# Nanobody variants against ribonuclease VapC

Target, ribonuclease VapC from the Bacteroidota/Chlorobiota group: MILLDTHIWLWWLLGDVNLSEKERKVIDQKASTGELAISWVSVWEAEMLERKGRITLNPGFSEWIRAALATRAATLLIADTDVVIAQRELPDSFHTDPADRLIVATSILSGYPLATHDTRIADSGACNIWKP

Starting nanobody, numbered sequentially along the chain: EVQLLESGGGEVQPGGSLRLSCAASGFTFSKSMMSWYRQAPGKQREWVSVITSVGPTGYAESVKGRFTISRDNAKNTLYLQMSSLRAEDTAVYYCARFTFSLPGDDPSDLNVWGQGTLVTVKP

This is the structural model for those sequences.
């Protein structure tokens, strides 16, 4: 099992070149065996990013998200009370983005290594980082 | 330039079958999530089915068990096999790709829709 952060998930679904060929091959294989996870927080983050104009999702967020989740290509993990409590264990120096904190906490609790290109997360030592 | 060309529509009797095709060009089809939509006269366009680049599929409840989405990455072609067709399936069917862009990206890569192919199921 690997946990995708929001950008890795979007790049993978949409064929974006920011996801390398090496990463894509492994993620494709994991999808075919039911070994991908995303957090519900990534669904919320994608909505917020699109609403704020930081990304554009076509044909529109509602159509996009319903179709993407209907594939069941990744297991959707709910950010419950335990995840909220666990993010309190992150170092005080960890950056304050609520979505990143909850996704990292999900990685810690699940034991799933996190796929991310965010160097602040990778360099933090807070969770295991997926290496393709 | 991104292009999506649907074909295979036509008239059919209730209970009949059709296979729709969508020829894709101008993007890396094999890495893309693809979908079918339909629009009946006087109604909003609705989602029908979706397929990921690696096989997982999803269907609207109204077509589940009757329609099958598939792809041939070597031919850059998306398919919709429709069976047990009903009068309410009469619509223009559109091939669609899902995209994501950042501010400043070239909008010419954002063509999402084909021109559509008409399916008419006789009453």
């Amino acid at each position: 099992m690997i946990l995708l952060d929001t950008h890795i998930w979007l790049w993978w679904l949409l064929g974006d070149v920011n996801l390398s060929e090496k990463e894509r091959k492994v993620i494709d294989q994991k999808a075919s065996t039911g070994e991908l996870a995303i957090s519900w927080v990534s669904v919320w983050e994608a909505e917020m990013l699109e609403r704020k104009g930081r990304i554009t999702l076509n044909p529109g967020f509602s159509e996009w998200i319903r179709a993407a989740l209907a594939t069941r290509a990744a297991t959707l993990l709910i950010a419950d009370t335990d995840v909220v409590i666990a993010q309190r264990e992150l170092p005080d120096s960890f950056h304050t983005d609520p979505a990143d904190r909850l996704i990292v906490a999900t990685s810690i609790l699940s034991g799933y290594p996190l796929a991310t290109h965010d160097t602040r997360i990778a360099d933090s030592g807070a969770c295991n980082i997926w290496k393709p | 330039e991104v292009q999506l060309l649907e074909s295979g529509g036509g008239e059919v009797q209730p209970g009949g079958s059709l296979r729709l095709s969508c020829a894709a060009s101008g993007f890396t089809f094999s890495k893309s999530m693809m979908s079918w939509y339909r629009q009946a006269p006087g109604k909003q366009r609705e989602w029908v089915s979706v397929i990921t680049s690696v096989g997982p599929t999803g269907y609207a409840e109204s077509v589940k068990g009757r329609f099958t989405i598939s792809r041939d990455n070597a031919k850059n072609t998306l398919y919709l096999q429709m069976s047990s067709l009903r009068a309410e399936d009469t619509a223009v069917y559109y091939c669609a790709r899902f995209t994501f862009s950042l501010p400043g990206d070239d909008p010419s890569d954002l063509n999402v829709w084909g021109q559509g192919t008409l399916v008419t199921v006789k009453p």

No experiment stands behind these structures or binding outcomes; all are computed predictions.

## 1. F98Y

Binder F98, in CDR3, rests against target P59, W64 and A67. In the F98Y variant, the binder's predicted hold on the target is stronger, and this becomes the working design. Tyrosine meets the same three residues with no new hydrogen bond to the target, so the contacts do not explain the gain.

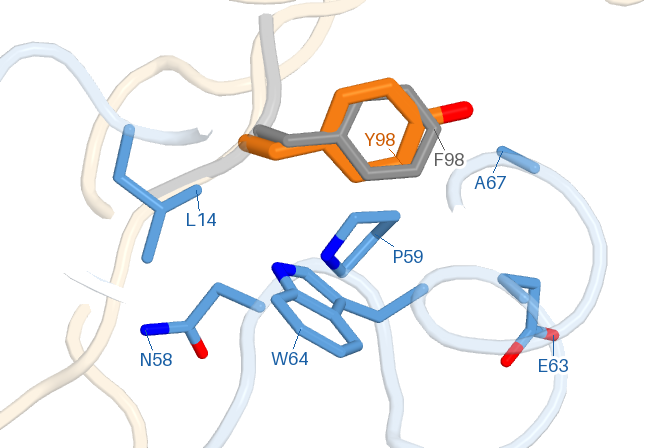
F98Y near target P59, W64 and A67, with the old side chain gray, the new one orange and target residues blue. Here and below, any dashes link polar atoms that lie close in one sampled model; the text counts only contacts that most of the models share.

## 2. Y98I

Isoleucine replaces the ring lying against target P59, W64 and A67. After Y98I, the binder is predicted to hold on more loosely than the working design, so Y98 stays. Isoleucine keeps W64 and A67 but loses P59. An aromatic ring probably spans this patch better, and new framework contacts with target P59 and E63 apparently do not compensate.

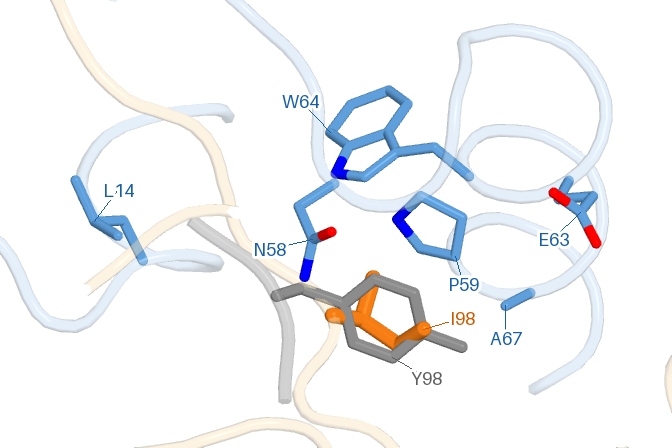
Y98I beside target P59, W64 and A67.

## 3. K31M and T57L

In CDR1, binder K31 forms a salt bridge with target E21 and a backbone hydrogen bond with G15, while lying against the like-charged R24. Binder T57, in CDR2, only grazes target A70 and T71. The pair is predicted to make the binder far inferior to the working design, and is dropped. No reliable bound structure emerges, so neither the cause nor the responsible change can be identified.

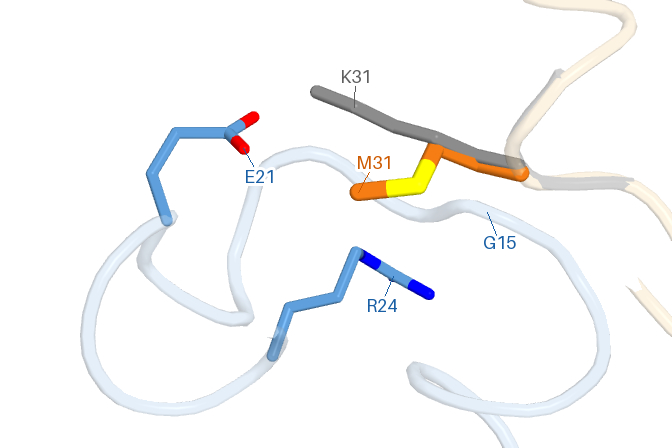
K31M laid onto the earlier design's pose, near target G15, E21 and R24.

## 4. T52I and V112I

Binder T52, in CDR2, touches target T71, and binder V112, in CDR3, touches target P59. With T52I and V112I, the binder is expected to bind more readily, and both join the working design. I52 adds target W12, while I112 adds target N58. More nonpolar packing is a plausible reason, though neither change can be credited alone.

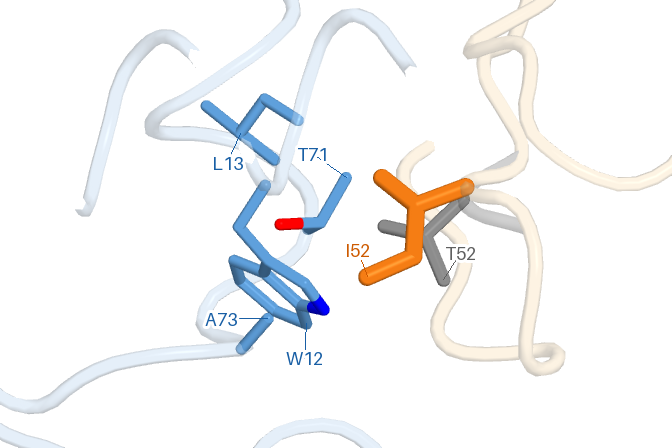
T52I among target W12, L13, T71 and A73.

## 5. F100Q and S101F

In CDR3, binder F100 sits among target L14, D16, I55 and L57, and binder S101 pairs its backbone with target T56. Under F100Q and S101F, predicted binding is worse, and neither is kept. Glutamine hydrogen-bonds to D16 and retains L14, but gives up I55 and L57. F101 preserves the backbone bond and leans on T56. Lost hydrophobic contact at position 100 may be the cost, although the two changes are not separated.

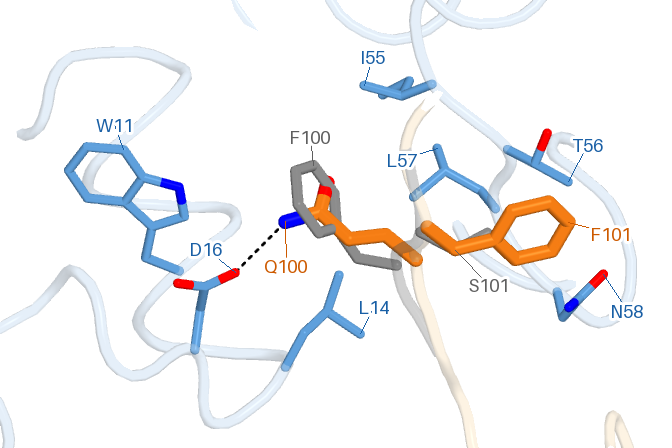
F100Q and S101F near target L14, D16, I55, T56 and L57.

## 6. T57R

Binder T57 makes only glancing contact with target A70 and T71. In the T57R variant, the modelled hold is essentially unchanged, and the working design keeps threonine. Arginine engages those residues no more closely, which suggests this side chain lies at the margin of the interface.

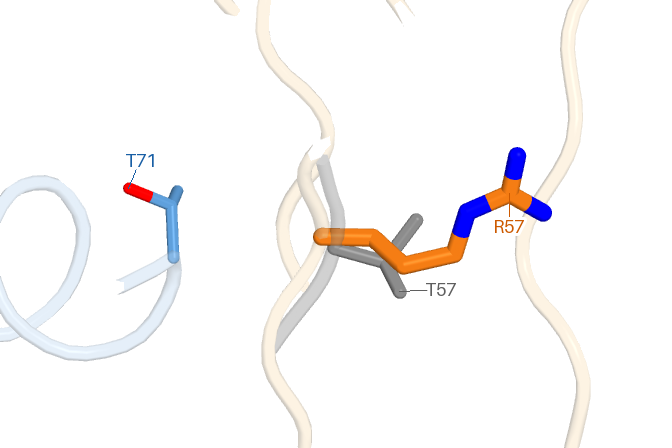
T57R next to target T71.

## 7. G58R and R97Y

Binder G58, in CDR2, skims target A70 and T71, while binder R97, in CDR3, skims target N58 and P59. After both changes, the binder is predicted to hold on far more loosely than the working design, so they are discarded.

R58 hydrogen-bonds to the backbone of target A70 and T71 but also presses against the positive target R72. Y97 hardly reaches target N58, and binder T99 loses a hydrogen bond to that residue. Charge repulsion, loss of glycine's flexibility or a disturbed CDR3 base could each contribute.

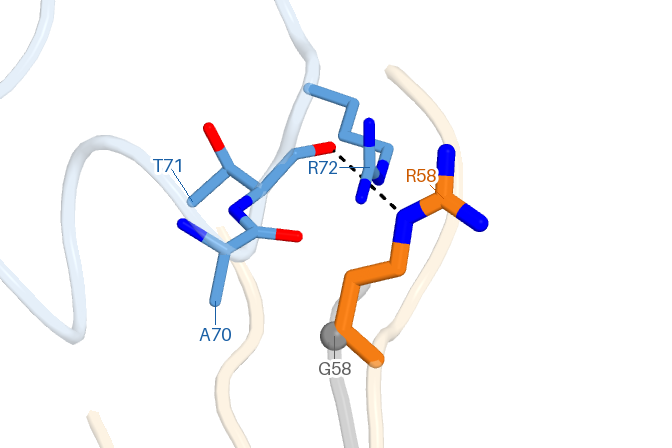
G58R beside target A70, T71 and R72.

## 8. T99D and L110S

Binder T99 holds target N58 through a backbone pairing and a second hydrogen bond, while binder L110, also in CDR3, just brushes it. The two changes are expected to make the binder inferior to the working design, and are left behind. D99 keeps only the backbone bond, and S110 has no lasting target contact. The missing hydrogen bond may matter, but so may any support that leucine gives the loop.

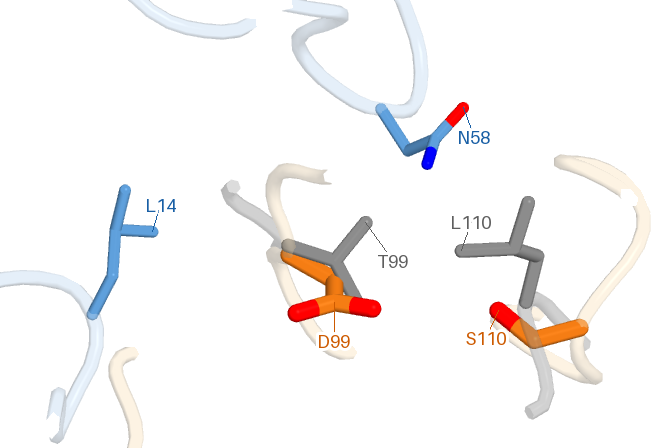
T99D and L110S with target L14 and N58.

## 9. L102Y

Binder L102, in CDR3, lies loosely beside target R54 and I55. With L102Y, the binder is predicted to bind more readily, and the change enters the working design. Tyrosine packs against target H7, W11 and I55 and hydrogen-bonds to the first two. A ring tipped with a hydroxyl seems well suited to these neighbours, which are themselves aromatic and carry polar nitrogens.

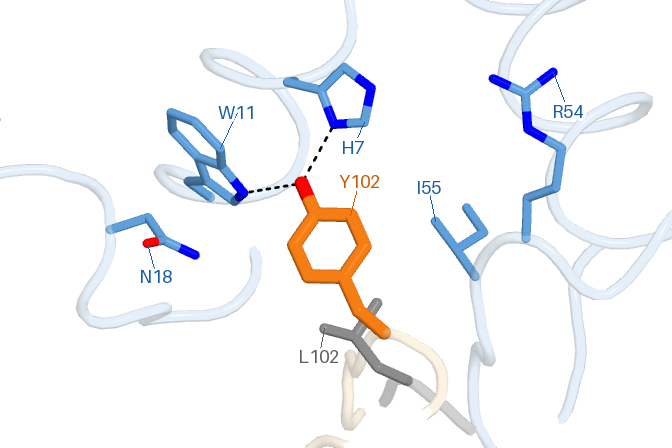
L102Y among target H7, W11, R54 and I55.

## 10. F100M

Binder F100 now contacts target L10, W11, L14, D16, I55 and L57. Under F100M, computed binding is about the same, and phenylalanine stays. Methionine loses W11 and D16 but keeps the four aliphatic partners, which appears to be enough. Binder Y102 also lets go of target H7, with no evident net cost.

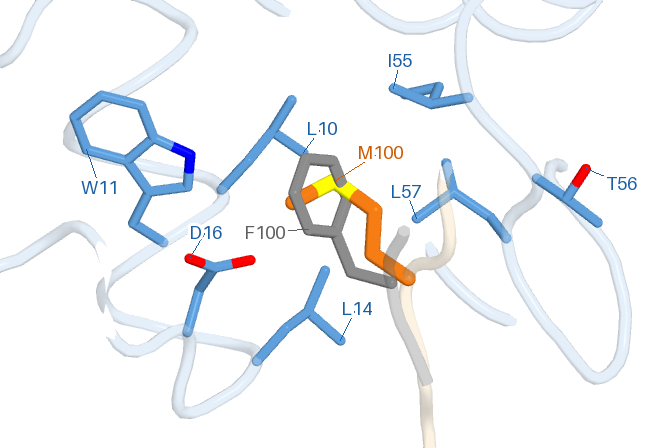
F100M among target L10, W11, L14, I55 and L57.

## 11. M33I

Binder M33, in CDR1, reaches target L13, W64, A67 and A68, all in helices. In the M33I variant, the predicted hold is weaker, so methionine remains. Isoleucine makes only faint contact with target L13, L14 and A68. Shorter and branched near the backbone, it probably cannot fill the space that flexible methionine does.

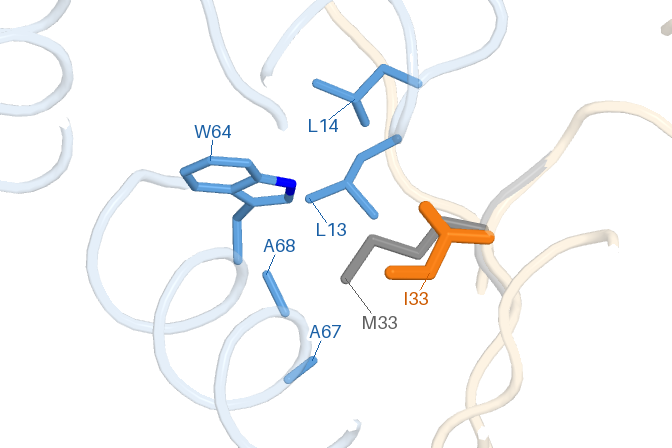
M33I facing target L13, W64, A67 and A68.

## 12. Y102W

Binder Y102 hydrogen-bonds to target H7 and W11 and lies against both, as well as I55. After Y102W, the binder is expected to hold on more loosely than the working design, which keeps tyrosine. Tryptophan retains only I55. Aromatic character alone seems insufficient, as the larger ring lacks the hydroxyl and may fit poorly.

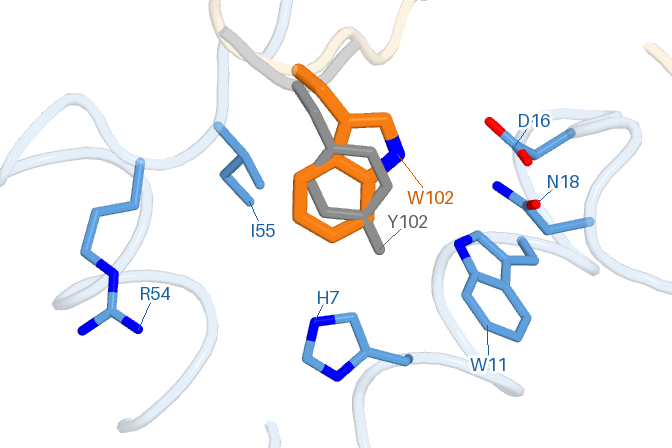
Y102W near target H7, W11 and I55.

## 13. K31W

Binder K31 pairs with target E21 while sitting against the positive target R24. K31W is predicted to leave the binder on par with the working design, and is not adopted. Tryptophan lies across target G15, E21 and R24. Added packing and relief from repulsion may offset the lost salt bridge. This also suggests that losing the bridge does not by itself explain step 3.

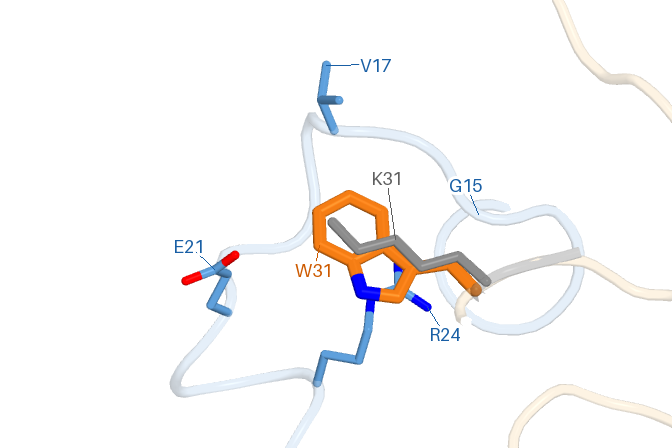
K31W beside target G15, E21 and R24.

## 14. Y98E

Binder Y98 at this point rests on target P59 and W64. With Y98E, the binder is expected to bind less readily, and tyrosine is retained. Glutamate only grazes these residues and their neighbours. As with isoleucine, removing the ring likely costs packing, and a charge is probably unwelcome on this largely nonpolar patch.

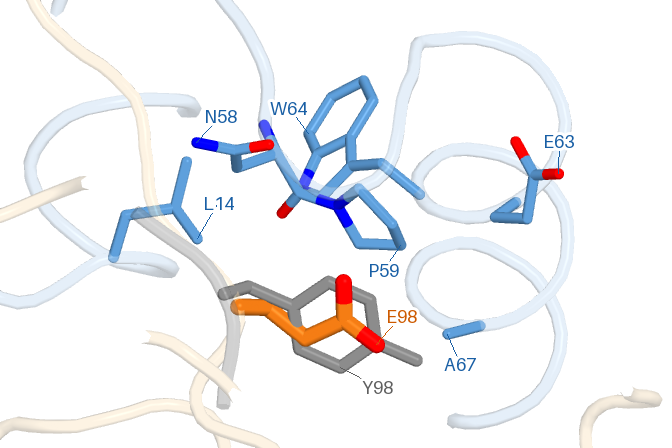
Y98E near target P59, E63, W64 and A67.

## 15. F100L

Binder F100 still contacts target L10, W11, L14, D16, I55 and L57. Under F100L, modelled binding is essentially unaffected, and the working design stands. Leucine keeps the last four partners, while binder Y102 again loses target H7. Like methionine, and unlike glutamine, leucine reaches I55 and L57, suggesting that hydrophobic bulk matters more here than a ring.

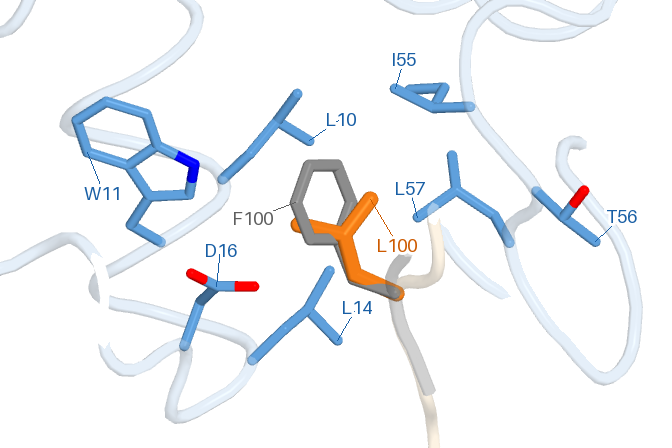
F100L among target L14, D16, I55 and L57.

## The final design

The best design of the series is the one from step 9. It carries T52I, F98Y, L102Y and V112I, and is predicted to bind far better than the start, with a confidently modelled interface.

Final sequence: EVQLLESGGGEVQPGGSLRLSCAASGFTFSKSMMSWYRQAPGKQREWVSVIISVGPTGYAESVKGRFTISRDNAKNTLYLQMSSLRAEDTAVYYCARYTFSYPGDDPSDLNIWGQGTLVTVKP

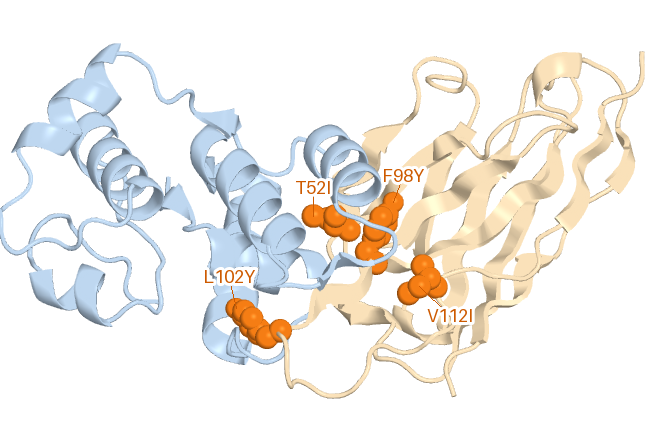
The whole final complex, with the target pale blue, the binder pale orange and side chains that differ from the start as orange spheres.

## What this target wants from a binder

The predictions favor a largely hydrophobic interface led by CDR3, whose backbone at T99 and S101 pairs with target N58 and T56. Binder position 98 prefers an aromatic ring, ideally tyrosine, against target P59 and W64. Position 100 accepts phenylalanine, methionine or leucine against target L14, I55 and L57. Position 102 prefers tyrosine reaching target W11, while its contact with target H7 appears dispensable.

Elsewhere on the binder, the predictions favor methionine at 33, between the target helices, and isoleucines at 52 and 112, tested only together. Position 31 tolerates tryptophan and position 57 arginine, without gain.

They disfavor isoleucine or glutamate at 98, isoleucine at 33 and tryptophan at 102. The pairs to avoid are F100Q with S101F, T99D with L110S and, above all, K31M with T57L and G58R with R97Y.